Designing a minibinder against ribonuclease P protein

The target is the protein component of ribonuclease P, the enzyme that trims precursor tRNA, from Gammaproteobacteria.

Target sequence: MTNNDYKYPKTARLLSSKQFKNVFDFSDKKIHQPHLMTFIKKNELKNARLGLAITKKKVPTAVARNNLKRLIREDFRICNKNLGNVDIVFIVKKPIKEISDNELKKQIKVIFNKIMSYKV

Starting binder, 66 residues: MDYILEMVLEVYEELKEEAGSGPVDFIEFVDEVFDRMEISLGRELTPEDYDEIFDLAKRVLDEKQQ

The predicted pose of the binder on its target:
């Protein structure tokens, strides 16, 4: 791993359309928050993986998309050892322009708490 | 269901026309259906609505593109 990759290493990423499609087709659970929808599928690996499918339509600016990605990745990193062997995909189902960063963080935290609770 | 299916098919045909010979992107497709269904129904979509739309859009795109 390179120094920049250790925070979100390649082994913790969903990277290909085939990997995303596998989660979409065979998810075990879907979790909803007002602005976010998340798909969870058990994997055959020894770690969790995260995929982010964020459209320009729902999050128009690159700054806002990068901010959302950082917030989700931070909770993924913090929760990592408690997530189990799952593939996780986030999509934005409603525009986030008019909600605060605090509200966005709350929704992300609820989702990760539900993923961890689902495992136990 | 018939209403959601009609919307999914309508959106697919519009996006296919815009894409020309290329494939329709799945996330952009389902995202457009979400927006149009919310407008058409005149209410916020429920989690069940989102799940149904997502699953229908996925099946339609799979069938139309392979």
């Amino acid at each position: 791993m390179t120094n920049n990759d250790y925070k979100y290493p390649k082994t913790a990423r969903l990277l290909s359309s085939k990997q995303f499609k596998n989660v979409f087709d065979f998810s075990d659970k879907k979790i909803h928050q007002p602005h976010l929808m998340t798909f969870i599928k058990k994997n055959e690996l020894k770690n969790a993986r995260l995929g982010l499918a964020i459209t320009k339509k729902k999050v128009p600016t690159a700054v806002a998309r990068n901010n959302l990605k950082r917030l989700i990745r931070e909770d993924f990193r913090i929760c990592n050892k408690n997530l189990g062997n799952v593939d996780i995909v986030f999509i934005v189902k409603k525009p986030i322009k008019e909600i605060s960063d605090n509200e966005l963080k709350k929704q992300i935290k609820v989702i990760f708490n539900k993923i961890m609770s689902y495992k136990v | 269901m018939d209403y959601i299916l009609e919307m999914v098919l309508e959106v697919y045909e519009e996006l296919k026309e815009e894409a020309g010979s290329g494939p329709v992107d799945f996330i952009e497709f389902v995202d457009e259906v979400f927006d149009r269904m919310e407008i058409s129904l005149g209410r916020e979509l429920t989690p069940e609505d989102y799940d149904e739309i997502f699953d229908l859009a996925k099946r339609v795109l799979d069938e139309k593109q392979q």

The target's site combines a helix (K21, F24, D25), strands (K30, H32, M37, F39, I91, V92) and lysine-rich loops (A53, T55, K56, K57, K58, K93, K94). The binder faces it with helices 2 and 3. All structures and binding changes here are computed, not measured. Each trial mutates the best binder so far, called the parent, and is compared with it.

Trial 1. Problem: What does Y50Q do in helix 3? Solution: It underperforms in silico. Tyrosine rests against target H32 and K93, and glutamine keeps both neighbors while adding hydrogen bonds to them. Those bonds apparently fail to repay the loss of the broad ring, and some packing disappears elsewhere. Y50 stays.

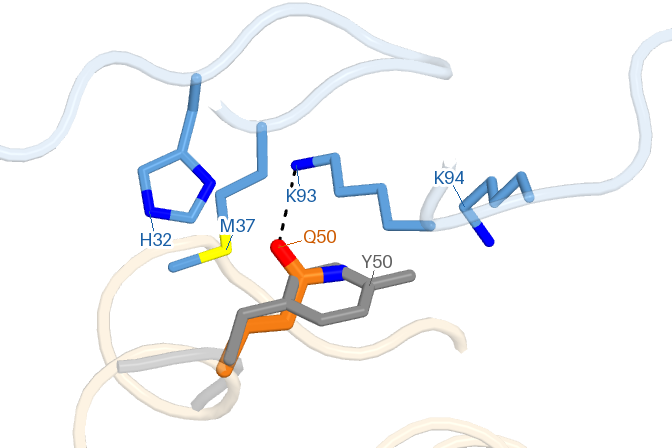
Y50Q is shown near target H32, M37, K93 and K94, with the old side chain gray, the new one orange and target residues blue. Only one of the repeated predictions is pictured each time, with dashes for its possible hydrogen bonds; the description keeps to bonds found in a majority of the models.

Trial 2. Problem: How does P47T+D51F fare in helix 3? Solution: It underperforms badly in silico. In the parent, P47 lies against target H32 and D51 hydrogen-bonds to it. The mutant yields no reliable bound structure. Phenylalanine cannot make that hydrogen bond, a possible cause, but the two mutations cannot be separated.

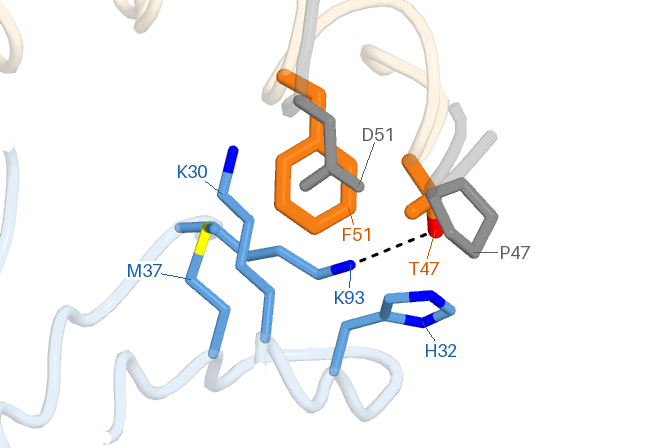
P47T+D51F is shown with target K30, H32, M37 and K93.

Trial 3. Problem: What if D51N removes the charge at that helix 3 position? Solution: The design ties with the parent in silico. Asparagine keeps the hydrogen bond to target H32 and packs against H32 and K30. A neutral group of similar shape seems sufficient in this background, but D51 is retained.

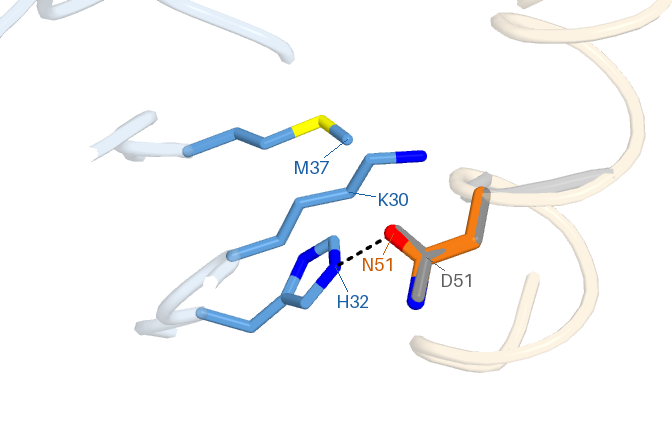
D51N is shown with target K30, H32 and M37.

Trial 4. Problem: What follows from I27P+F54L+K58Y, spanning helices 2 and 3? Solution: The design underperforms by a wide margin in silico, with no dependable placement on the target. All three original residues touch target F24. Binder F54 also reaches target M37 and F39, and binder K58 pairs with target D25. Proline may distort helix 2, leucine covers less surface, and tyrosine cannot form a salt bridge; any could contribute.

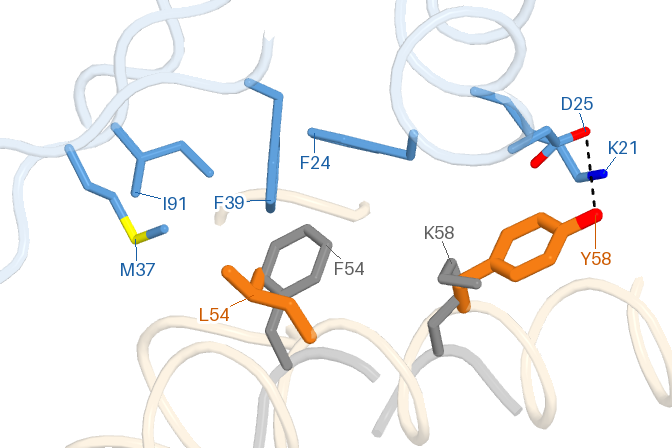
The F54L and K58Y mutations are shown with target K21, F24, D25, M37, F39 and I91.

Trial 5. Problem: Does S21P, in a binder loop, matter? Solution: Performance is essentially unchanged in silico. Neither serine nor proline touches the target consistently. Binder D51 gains packing against target H32, without evident benefit, and the parent stays.

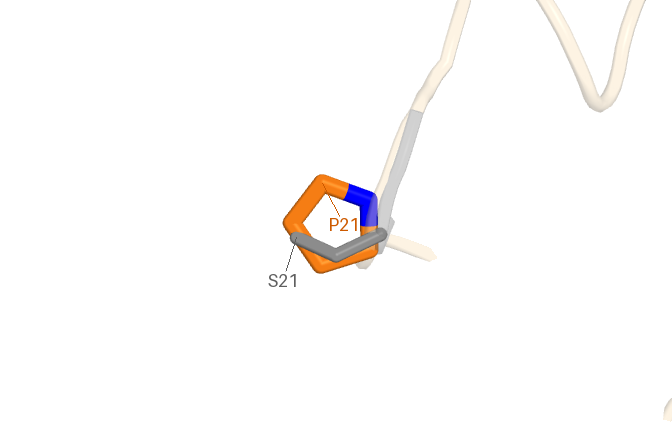
S21P is shown with no target residue close enough to draw.

Trial 6. Problem: How does I27T+D31S affect helix 2? Solution: The pair underperforms in silico. I27 contacts target F24, A53 and T55, whereas the more polar threonine keeps only T55. S31 hydrogen-bonds to target K58 but gives up aspartate's salt bridge to it and hydrogen bond to T55. Binder F34 also leaves target K93. These losses may together explain the decline in this parent.

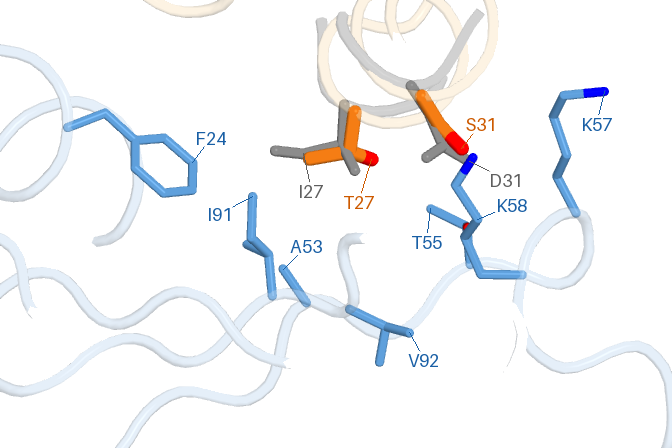
I27T+D31S is shown with target F24, A53, T55, K57, K58 and I91.

Trial 7. Problem: What about E32D+P47I, in helices 2 and 3? Solution: This combination underperforms in silico. The shorter acid at binder position 32 still pairs with target K57, and isoleucine meets target H32 as proline does. The contacts do not explain the decline, and both mutations are dropped.

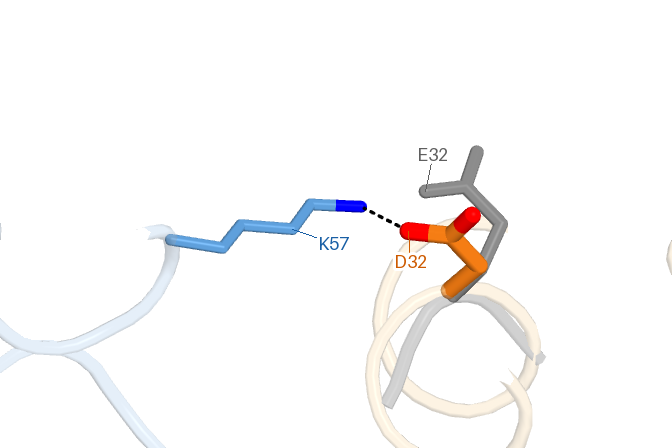
The E32D mutation is shown with target K57.

Trial 8. Problem: What happens when I27V shortens a helix 2 side chain? Solution: It matches the parent in silico. Valine still touches target F24 and A53 but not T55. Elsewhere, binder Y50 gains target M37, while binder K58 loses its salt bridge to target D25. A smaller hydrophobic residue appears tolerable, but I27 remains.

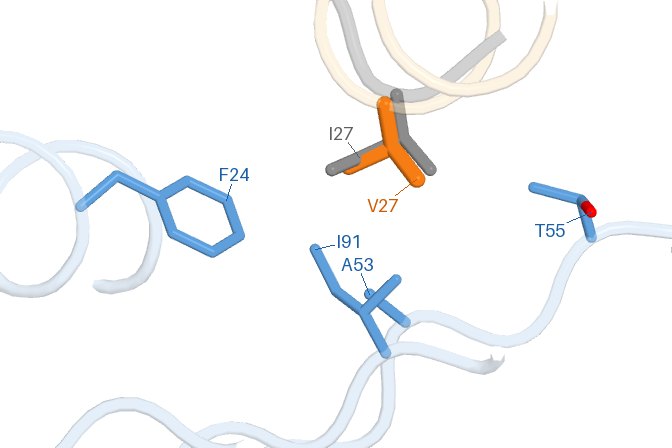
I27V is shown with target F24, A53, T55 and I91.

Trial 9. Problem: How does F26L change helix 2? Solution: It outperforms the parent in silico. Both side chains lie against target F24. Nearby, binder D31 shifts its packing from target K58 to K57, and binder I27 loses target A53. Leucine may fit beside F24 more comfortably than a rigid ring, though the contacts do not establish why. F26L is carried forward.

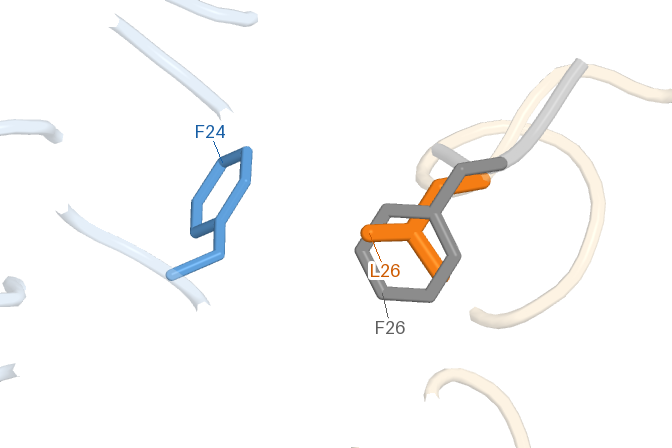
F26L is shown with target F24.

Trial 10. Problem: What does D51N do in helix 3 of this parent? Solution: Here it underperforms in silico. Asparagine preserves the hydrogen bond to target H32, but packs against target K30 instead of H32. Since the same mutation is neutral in trial 3, where it packs against both, its effect seems to depend on the surrounding fit. D51 stays.

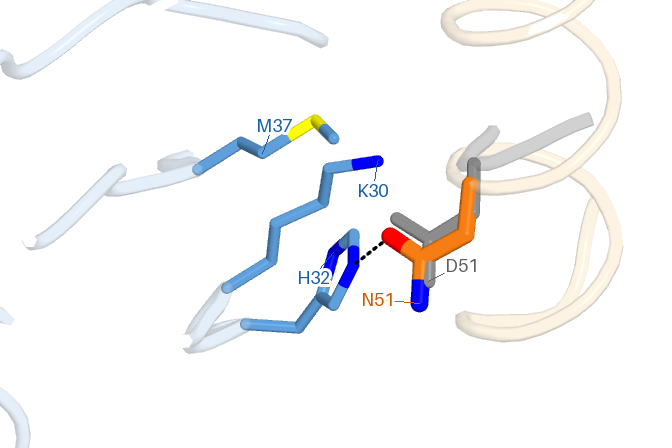
D51N is shown beside target K30, H32 and M37.

Trial 11. Problem: How does L26A+E28D+D51E fare across helices 2 and 3? Solution: It underperforms severely in silico, and no trustworthy complex emerges. In the parent, L26 meets target F24, E28 only grazes target T55, and D51 hydrogen-bonds to target H32. Alanine may cover too little of F24, or glutamate may be too long beside H32, but neither is tested alone.

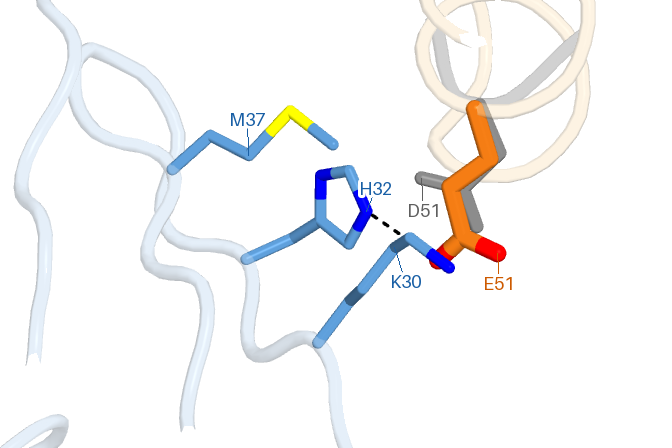
The D51E mutation is shown with target K30, H32 and M37.

Trial 12. Problem: What does E44T do in the loop between helices 2 and 3? Solution: The mutant underperforms in silico. Glutamate forms a salt bridge with target K94, which the short, neutral threonine hardly reaches. Losing that charge pair is the likely cause, and E44 is kept.

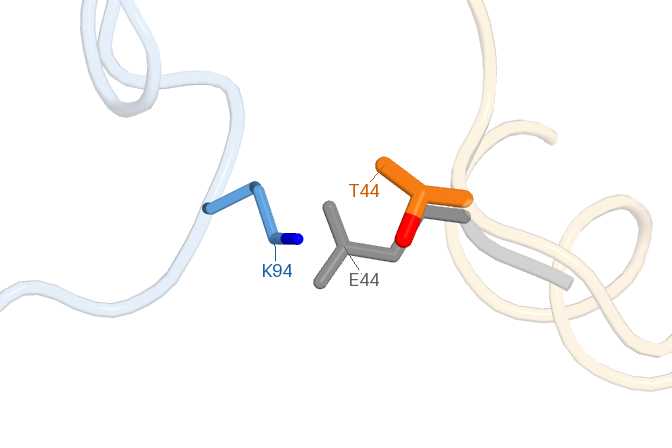
E44T is shown with target K94.

Trial 13. Problem: What comes of F34W+P47D, in helices 2 and 3? Solution: The pair outperforms the parent in silico. F34 touches only target K93, while the larger tryptophan also reaches M37 and I91. D47 keeps proline's contact with target H32 and adds a salt bridge to K93. Wider hydrophobic coverage and the new charge pair plausibly outweigh losses elsewhere, including binder Y50 leaving target H32. Their shares are unknown, and both are carried forward.

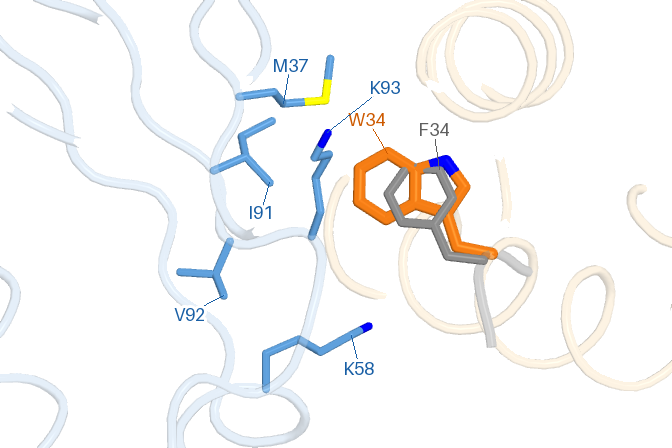
The F34W mutation is shown with target M37, K58, I91, V92 and K93.

Trial 14. Problem: How does I27T+D31S behave in helix 2 of the current parent? Solution: It comes out level in silico. T27 keeps target F24 but loses A53. S31 still touches target K58, without the salt bridge or the contacts to T55 and K57. Binder E28 gains a hydrogen bond to the backbone of target K56. That bond and the retained F24 contact may explain the difference from trial 6. The parent stays.

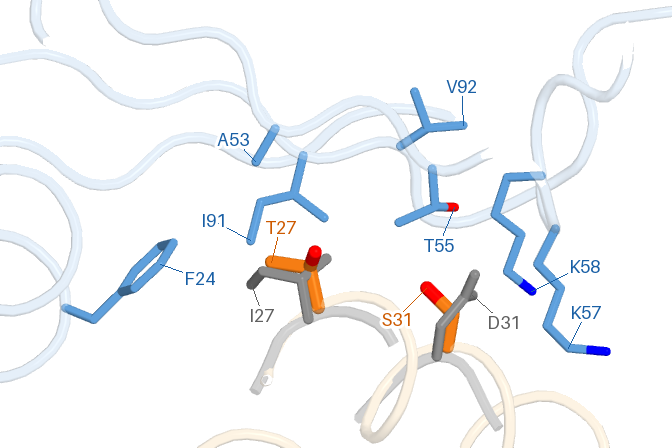
I27T+D31S is shown beside target F24, A53, T55, K56's neighbors K57 and K58, and I91.

Trial 15. Problem: What does L26W+D35Q+D51E do across helices 2 and 3? Solution: It underperforms sharply in silico. W26 still meets target F24, and E51 keeps the hydrogen bond to target H32 while its packing moves to K30. Q35 touches target K57 but loses aspartate's salt bridges to target K57 and K58. That is the clearest loss, although the added bulk at binder positions 26 and 51 could also matter.

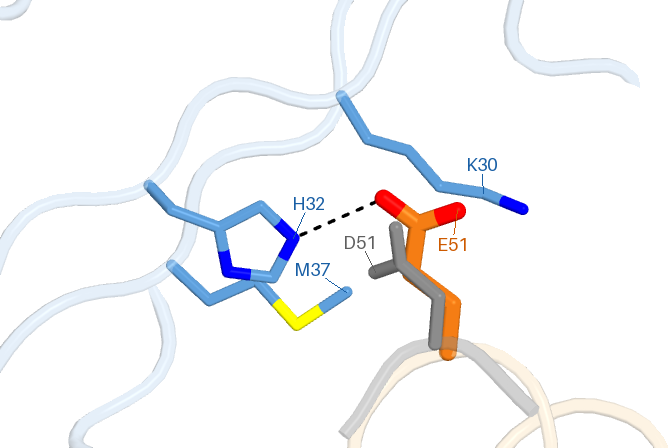
The D51E mutation is shown beside target K30, H32 and M37.

Trial 16. Problem: What is the effect of D31S+I39A+K58R, in helices 2 and 3? Solution: The design outperforms the parent in silico. Binder R58 keeps lysine's contact with target F24 and salt bridge to D25, adding packing against D25 and a hydrogen bond to the F24 backbone. S31 touches only target K57, giving up T55 and K58, while binder I27 gains target T55 and I91. Binder position 39 has no lasting target contact either way. Arginine's broad hydrogen-bonding tip is a plausible contributor, but no mutation is isolated. All three are carried forward.

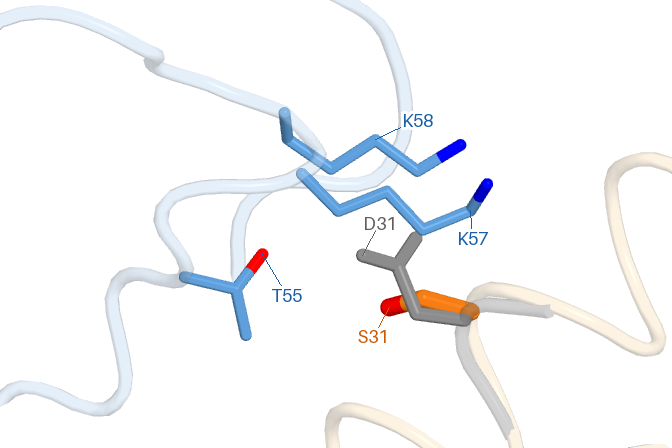
The D31S mutation is shown with target T55, K57 and K58.

Trial 17. Problem: Does P23K, in the loop before helix 2, have an effect? Solution: It performs on a par with the parent in silico. Neither residue makes sustained contact with the target, which probably explains the tie. P23 stays.

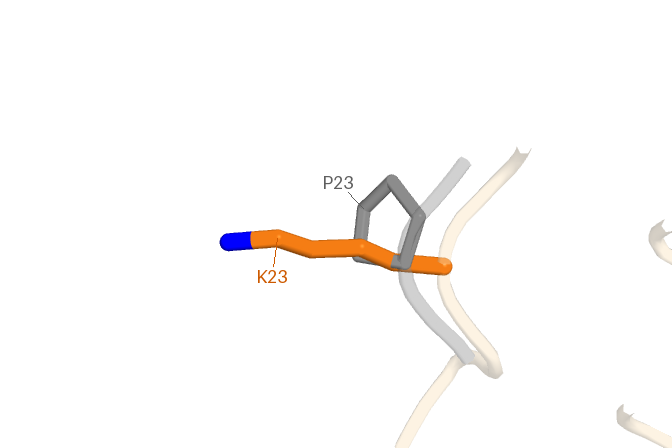
P23K is shown with no target residue near enough to draw.

The best design comes from trial 16 and carries F26L+D31S+F34W+I39A+P47D+K58R. It far outperforms the starting binder in silico, and its interface is predicted with confidence.

Final binder: MDYILEMVLEVYEELKEEAGSGPVDLIEFVSEVWDRMEASLGRELTDEDYDEIFDLARRVLDEKQQ

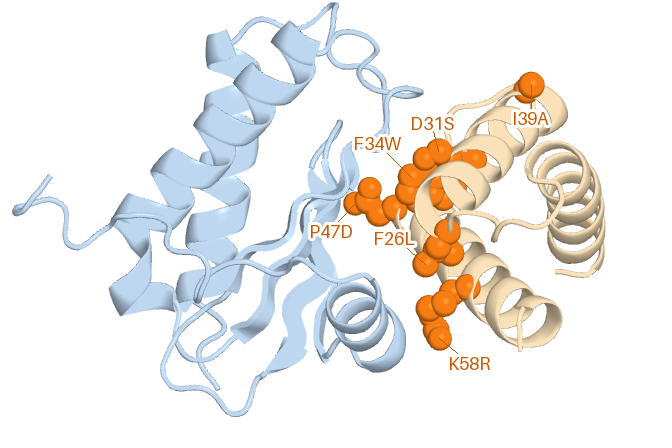
The final complex is shown with the target pale blue, the binder pale orange, and side chains that differ from the start as orange spheres.

The predictions favor hydrophobic coverage of target F24, M37, F39 and I91, supplied by binder L26, I27, W34 and F54. Leucine is preferred to phenylalanine at binder position 26, valine is tolerated at 27, and tyrosine is preferred to glutamine at 50, against target K93.

Around this patch, the predictions favor acids facing the target's lysines: binder E32 and D35 at target K57, D35 also at K58, E44 at K94, D47 at K93 and D55 at K30. Of these, only E44 is tested alone, and an acid at binder position 31 appears dispensable. Target H32 takes a hydrogen bond from a short polar side chain, most reliably binder D51. Target D25 calls for the opposite charge, supplied by binder R58.

The changes to avoid, by these predictions, are removing the acid at binder position 44 or replacing D51 in the later designs. Combinations that neutralize binder D35, enlarge position 51, or disturb the residues around target F24 with proline or alanine also fare poorly, though individual blame is uncertain. The mutations tried at binder loop positions 21 and 23 offer no predicted gain.